# Shaping a minibinder for an archaeal Roadblock/LC7 protein

The target is a Roadblock/LC7 domain-containing protein from Archaea, possibly a single domain of it. Its site consists of a β-sheet edge, a neighbouring helix and nearby loops.

Target sequence: MHAKGVRERLLLDLIQIEGVNLCQLCDHEGFVIQALPKADNQLAGTLPGLFDFGEQEMVTISGTNGYLLVKKLETGHYLAIKVENEVNLGKVRATFNESANRLVALLQ

Starting binder, 64 residues: MKKYKKLKFRLSPGLSLELSGKGKIDLNDPKVQEKLYKLAKKLAKIMGEPVKIEIEAEALEEEQ

Folding the sequences together gives this model.
Amino acid sequence: MHAKGVRERLLLDLIQIEGVNLCQLCDHEGFVIQALPKADNQLAGTLPGLFDFGEQEMVTISGTNGYLLVKKLETGHYLAIKVENEVNLGKVRATFNESANRLVALLQ
Amino acid sequence: MKKYKKLKFRLSPGLSLELSGKGKIDLNDPKVQEKLYKLAKKLAKIMGEPVKIEIEAEALEEEQ
Repeated sequence: MHAKGVRERLLLDLIQIEGVNLCQLCDHEGFVIQALPKADNQLAGTLPGLFDFGEQEMVTISGTNGYLLVKKLETGHYLAIKVENEVNLGKVRATFNESANRLVALLQ
Repeated sequence: MKKYKKLKFRLSPGLSLELSGKGKIDLNDPKVQEKLYKLAKKLAKIMGEPVKIEIEAEALEEEQ
């Protein structure tokens, strides 16, 4: 499986979790590299600015209709997922962190 | 300057932003305040929340 296919498998693992509606991998400038089901460029462009306040590992945005989880990878990429309300957020967070770690290994 | 392990901002009634990981931030710096305000407006639109930004910072876990 080539690198693009392996990245897609990792994103599939995220999007297949109940309540995850978007997952996307972005470069350090906020351009979408790969996304499921479909790229959200407006969201992607916002991601770098989330980390302008220090050396955060993770940012969580909570709204009335769901959550946005964003991680800045050691490679400089951003991994983001949008999640509905009424999900097992603990399971989502655990899988999100695991997929991020796998992506770091792949992208190095 | 505020050091934190986890810092939460309430950006509007139904919208919050949580920063996780070791960091430090100067909440009194006008440039930081302006960045946070602009970011909050973008996040409100992305998350489908009203663009009525009223930011409150809460330190959930601090680093000594």

Every structure and outcome here is computed, and none is measured. Mutations are always in the binder, and target residues are labelled as such.

## The pairing strand

Q: L19, in the binder's second strand, rests against target F53, Q56 and V59, while K22 and K24 graze the site. What does L19D/K22R/K24N do?

A: Predicted binding is much weaker, with no reliable placement on the target. Burying a charge at 19 is a likely cause.

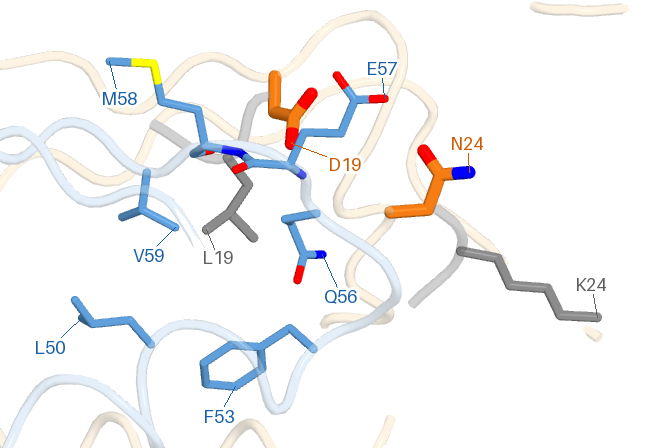
L19D/K24N overlaid on the earlier pose near target F53 and V59, with old side chains gray, new ones orange and target residues blue. In every panel, a dashed line is a polar contact in that particular model; the description keeps to bonds found in a majority of the models.

Q: L17 touches target I61, E18 pairs with the backbone of target T60, and K24 is peripheral. What about L17K/E18G/K24V?

A: This is expected to hurt greatly, and no dependable complex emerges. Lysine may suit the nonpolar contact poorly, and glycine may loosen the strand.

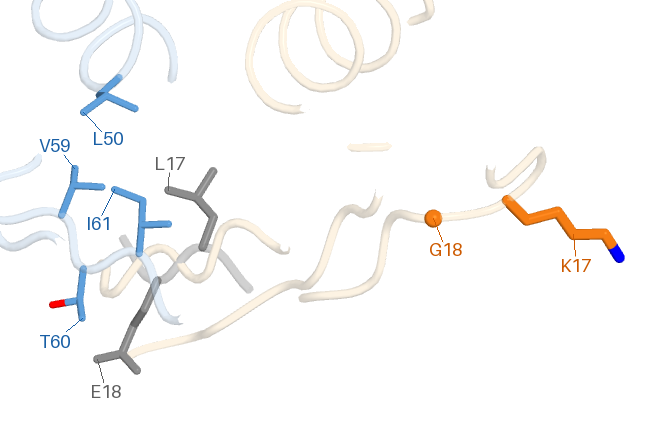
L17K/E18G overlaid on the earlier pose near target T60 and I61.

Q: S16 pairs with target S62, L17 touches target I61, and S20 pairs with target E57 and M58. How does S16T/L17M/S20E fare?

A: Predicted binding is stronger, and this design becomes the running best. The pairing persists, M17 also reaches target V59, and K35 gains a salt bridge to target D52. Flexible methionine may fit better, though its effect is not isolated.

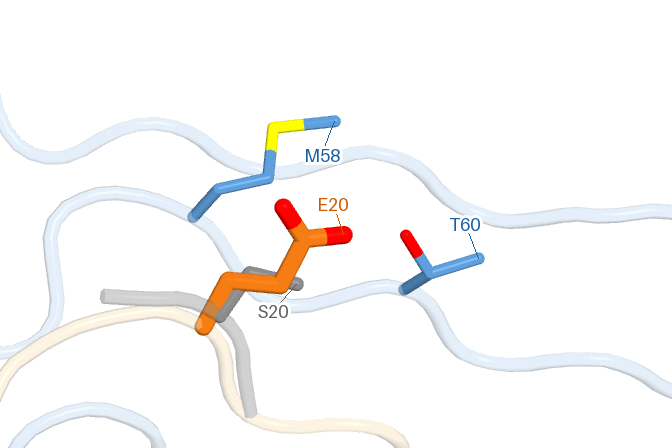
S20E beside target M58 and T60.

Q: L15 skims the site, L19 meets target F53, Q56 and V59, and K35 bridges to target D52. What follows from L15Q/L19H/K35F?

A: It is predicted to impair binding severely, leaving the pose uncertain. Polar strand residues and removal of the bridging charge may both contribute.

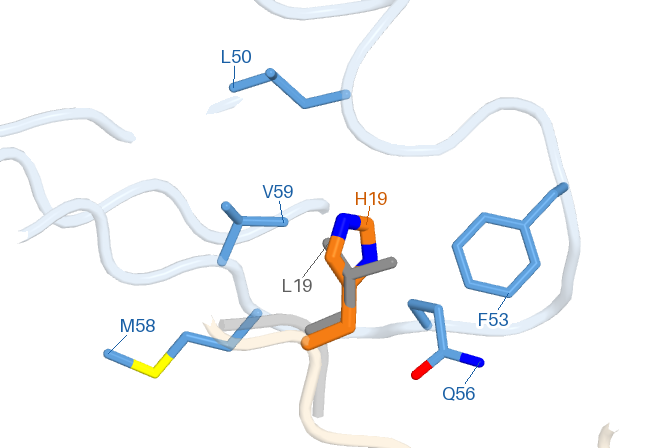
L19H near target F53 and V59.

## The helix and third strand

Q: E20 pairs with the target strand, G21 lies nearby, L36 touches target F53, and L43 meets target L50 and I61. What does E20L/G21K/L36S/L43F do?

A: Predicted binding is far weaker, without a trustworthy pose. Serine may leave a gap where phenylalanine crowds the helix farther along.

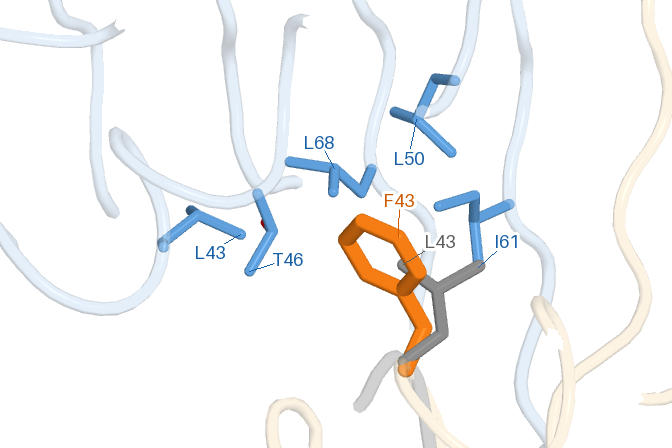
Binder L43F near target L50 and I61.

Q: K22 pairs with target E55, G23 and K24 brush target F53, and E63 has no lasting contact. What about K22N/G23V/K24E/E63A?

A: This is predicted to improve binding and becomes the running best. N22 adds packing against target E55, E24 pairs with the backbone of target F53, and L39 reaches target G49, although Y4 loses its hydrogen bonds to the target. Valine may help steady the third strand.

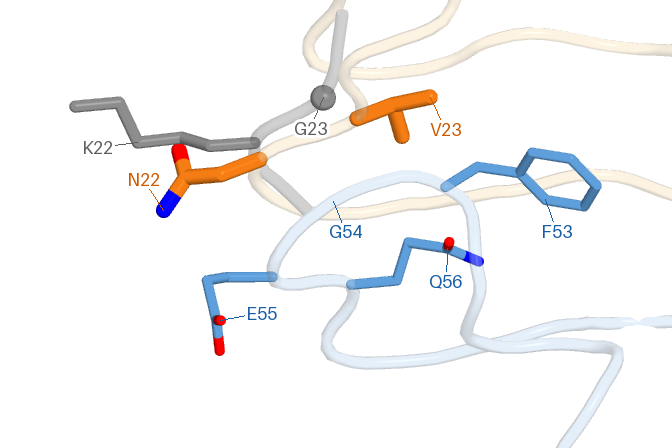
K22N/G23V beside target F53 and E55.

Q: V23 grazes the site, L39 covers target G49, L50 and F53, and L43 meets target L50 and I61. How does V23T/L39Y/L43T fare?

A: It is expected to hurt. New hydrogen bonds reach target Q56 and D52, but both helix positions leave target L50 and K35 loses its salt bridge. The gains apparently fail to compensate.

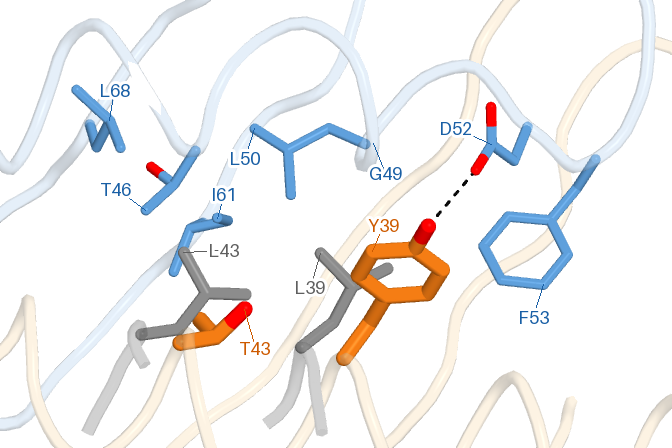
L39Y/L43T near target L50, D52 and F53.

Q: L15 skims the target strand, N22 pairs with target E55, and K52 has no lasting contact. What does L15I/N22P/K52Y do?

A: Predicted binding is weaker. P22 retains backbone pairing, while M47 loses target L68. The contacts offer no clear explanation.

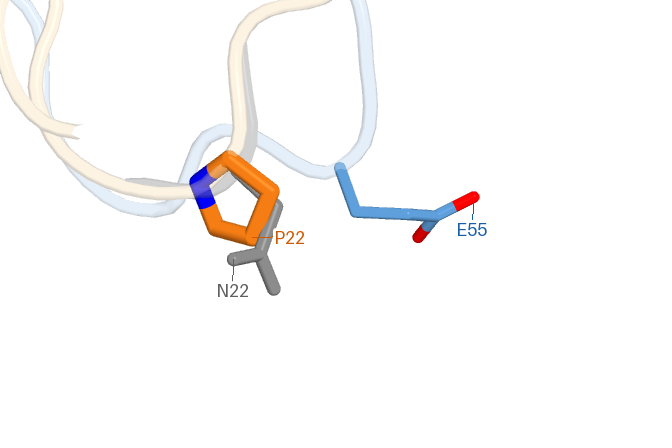
N22P beside target E55.

Q: M17 touches target V59 and I61, E24 and L39 meet target F53, and M47 covers target I61, Y67 and L68. What follows from M17Y/E24V/L39K/M47S?

A: The set is predicted to weaken binding. Y17 hydrogen-bonds to target L50 and K39 bridges to target D52, but S47 scarcely reaches the surface. Lost nonpolar packing may outweigh the new bonds.

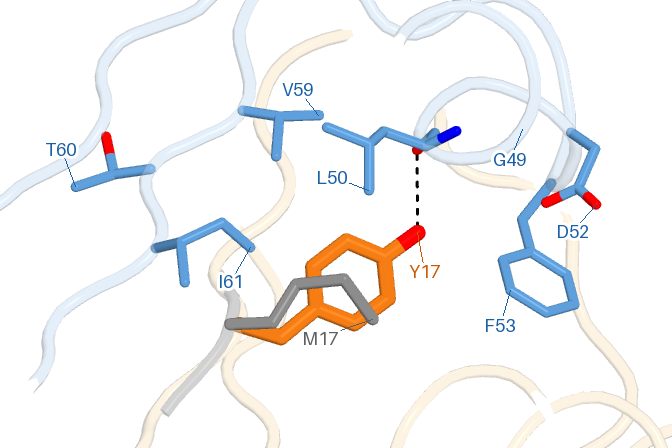
M17Y near target L50, V59 and I61.

## The loops and rim

Q: G14 and E49 hydrogen-bond to target T64, and E24 pairs with target F53. What about G14T/E24F/E49P?

A: Weaker binding is predicted. F24 keeps its pairing, but both loop positions lose their hydrogen bonds to target T64, plausibly loosening that end.

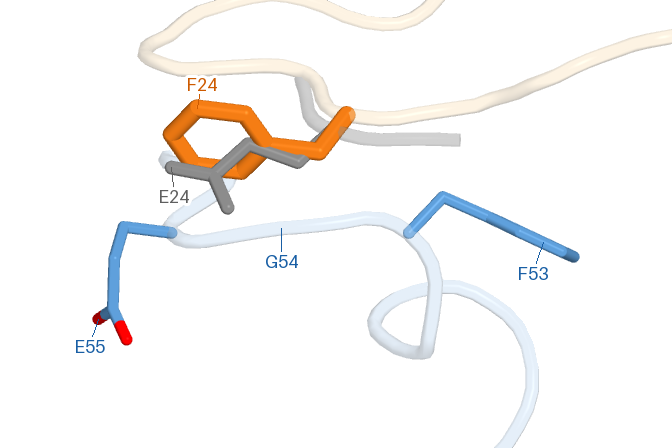
E24F beside target F53 and G54.

Q: G14 and E18 pair with target T64 and T60, L39 covers target G49, L50 and F53, and K45 has no steady partner. How does G14A/E18D/L39F/K45G fare?

A: It is predicted to impair binding. A14 loses the backbone bond and F39 loses target L50. Either could matter, as could a helix destabilized by glycine.

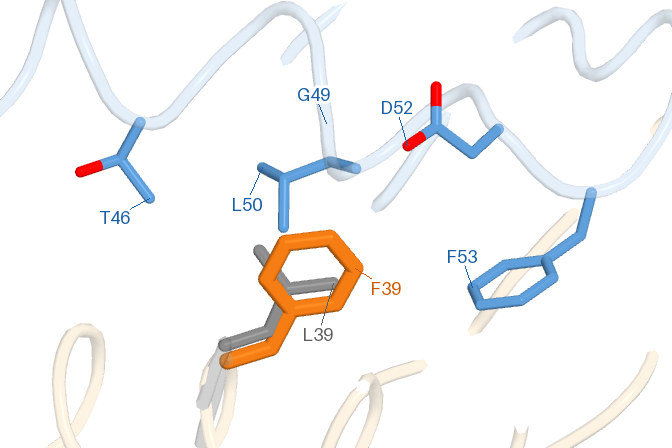
L39F near target G49, L50 and F53.

Q: G14 bonds to target T64 and K35 to target D52, while G21 and K45 make little contact. What does G14M/G21S/K35E/K45E do?

A: This is expected to hurt. E45 hydrogen-bonds to target Q42, but M14 loses the backbone bond, and E35 probably repels the nearby target D52.

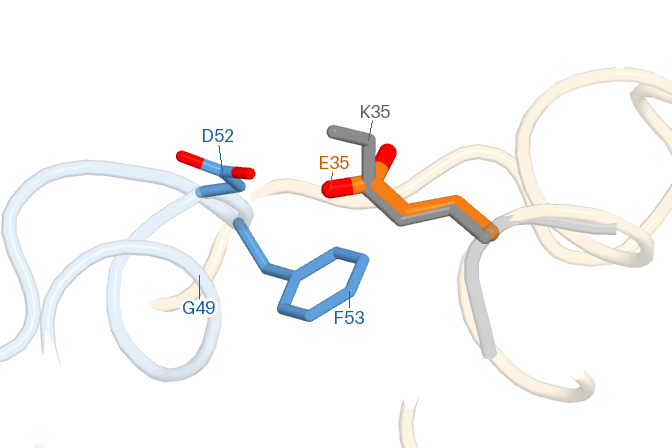
K35E beside target D52 and F53.

## Where strand and helix meet

Q: L15 skims the site, T16 pairs with target S62, and L39 covers target G49, L50 and F53. What about L15G/T16I/L39F?

A: Predicted binding is much weaker. I16 stays paired, but F39 leaves target F53, G14 loses target T64, and L43 loses target L50. Glycine at 15 may remove support for the strand.

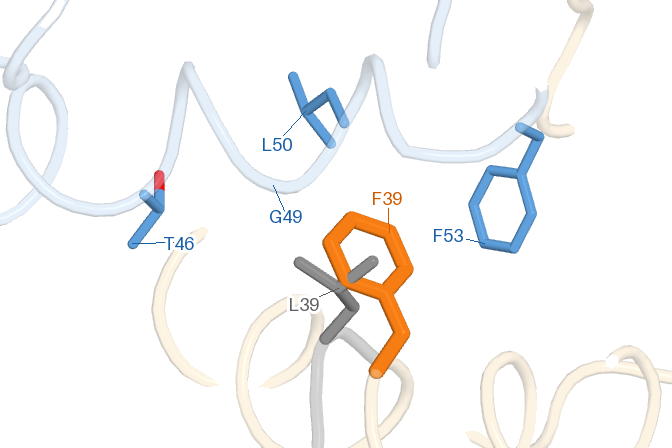
L39F near target L50 and F53.

Q: M17 and L19 both touch target V59, while E18 and E24 pair with target T60 and F53. What follows from M17G/E18D/L19V/E24H?

A: It is predicted to weaken binding sharply, with no credible placement. Shrinking both nonpolar side chains probably hollows out the interface.

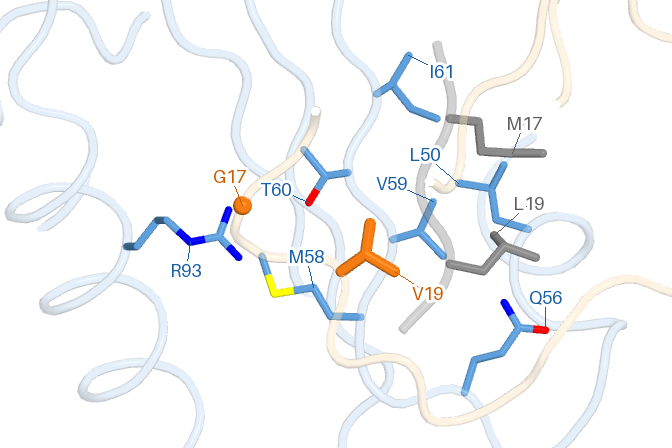
M17G/L19V overlaid on the earlier pose near target V59 and I61.

Q: L15 grazes target I61, N22 pairs with target E55, I25 touches target F53, and L43 meets target L50 and I61. How does L15F/N22S/I25K/L43H fare?

A: Far weaker binding is predicted. F15 settles against target I61 and H43 hydrogen-bonds to target T46, but M47 loses target I61 and the K35 salt bridge disappears. Burying polar groups at 25 and 43 may be costly.

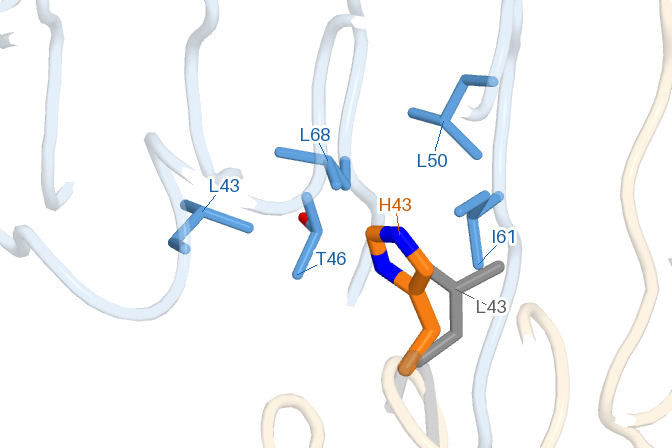
Binder L43H near target T46, L50 and I61.

Q: M17 and L43 share target I61, K35 bridges to target D52, and E49 bonds to target T64. What does M17N/K35R/L43K/E49S do?

A: It is expected to hurt badly, and the pose is unresolved. Asparagine and lysine likely make poor partners for the nonpolar patch.

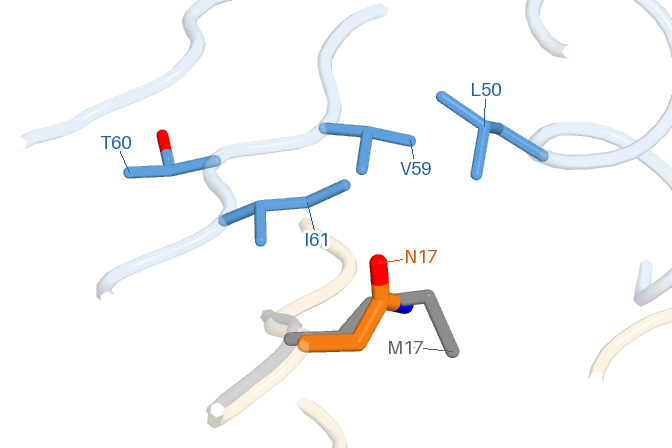
M17N near target V59 and I61.

Q: T16, E18 and E20 pair along the target strand, and E24 pairs with target F53. What about T16D/E18L/E20R/E24Y?

A: Predicted binding is much weaker, with no reliable contacts to explain it. Aspartate's poor fit to β-strands is one possibility.

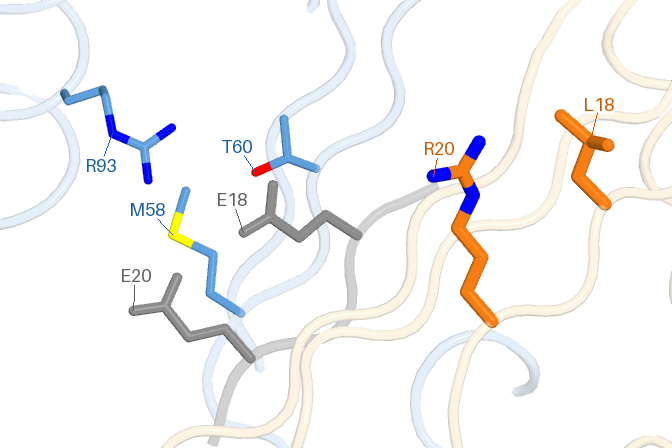
E18L/E20R overlaid on the earlier pose near target M58, T60 and R93.

## The whole interface

The best design carries S16T/L17M/S20E and K22N/G23V/K24E/E63A, and its predicted binding is much stronger than that of the starting binder.

Final sequence: MKKYKKLKFRLSPGLTMELEGNVEIDLNDPKVQEKLYKLAKKLAKIMGEPVKIEIEAEALEEAQ

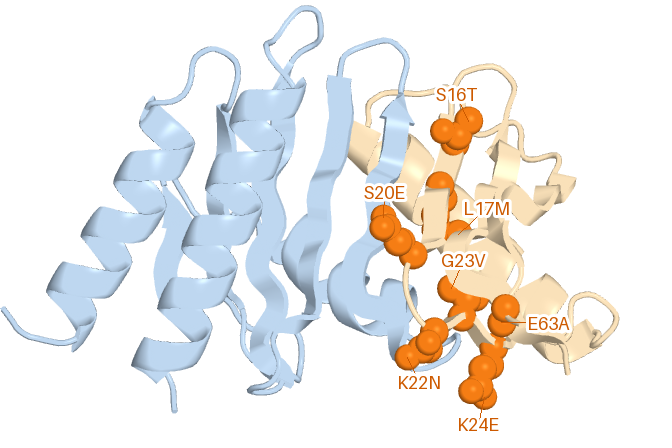
The final complex, with the target pale blue, the binder pale orange and mutated side chains as orange spheres.

The predictions favor a binder that extends the target's sheet. T16, E18 and E20 pair with the target backbone from S62 to E57, and N22 and E24 continue along target E55 and F53. These positions appear to need side chains that preserve the strand's shape.

Beside that seam, they favor aliphatic side chains and methionine. M17, L19, I25, L36, L39, L43 and M47 together cover target L50, F53, V59 and I61, while I46 leans on the target helix. At the rim, they favor a positive residue at 35 facing target D52, with glycine at 14 and a hydrogen-bonding residue at 49 holding target T64.

Because the mutations come in groups, each preference is an inference. Still, the predictions argue against polar or much smaller residues in the nonpolar patch, aromatics at 39 or 43, glycine within the pairing strand, and negative charge beside target D52. Extra hydrogen bonds do not appear to repay lost packing.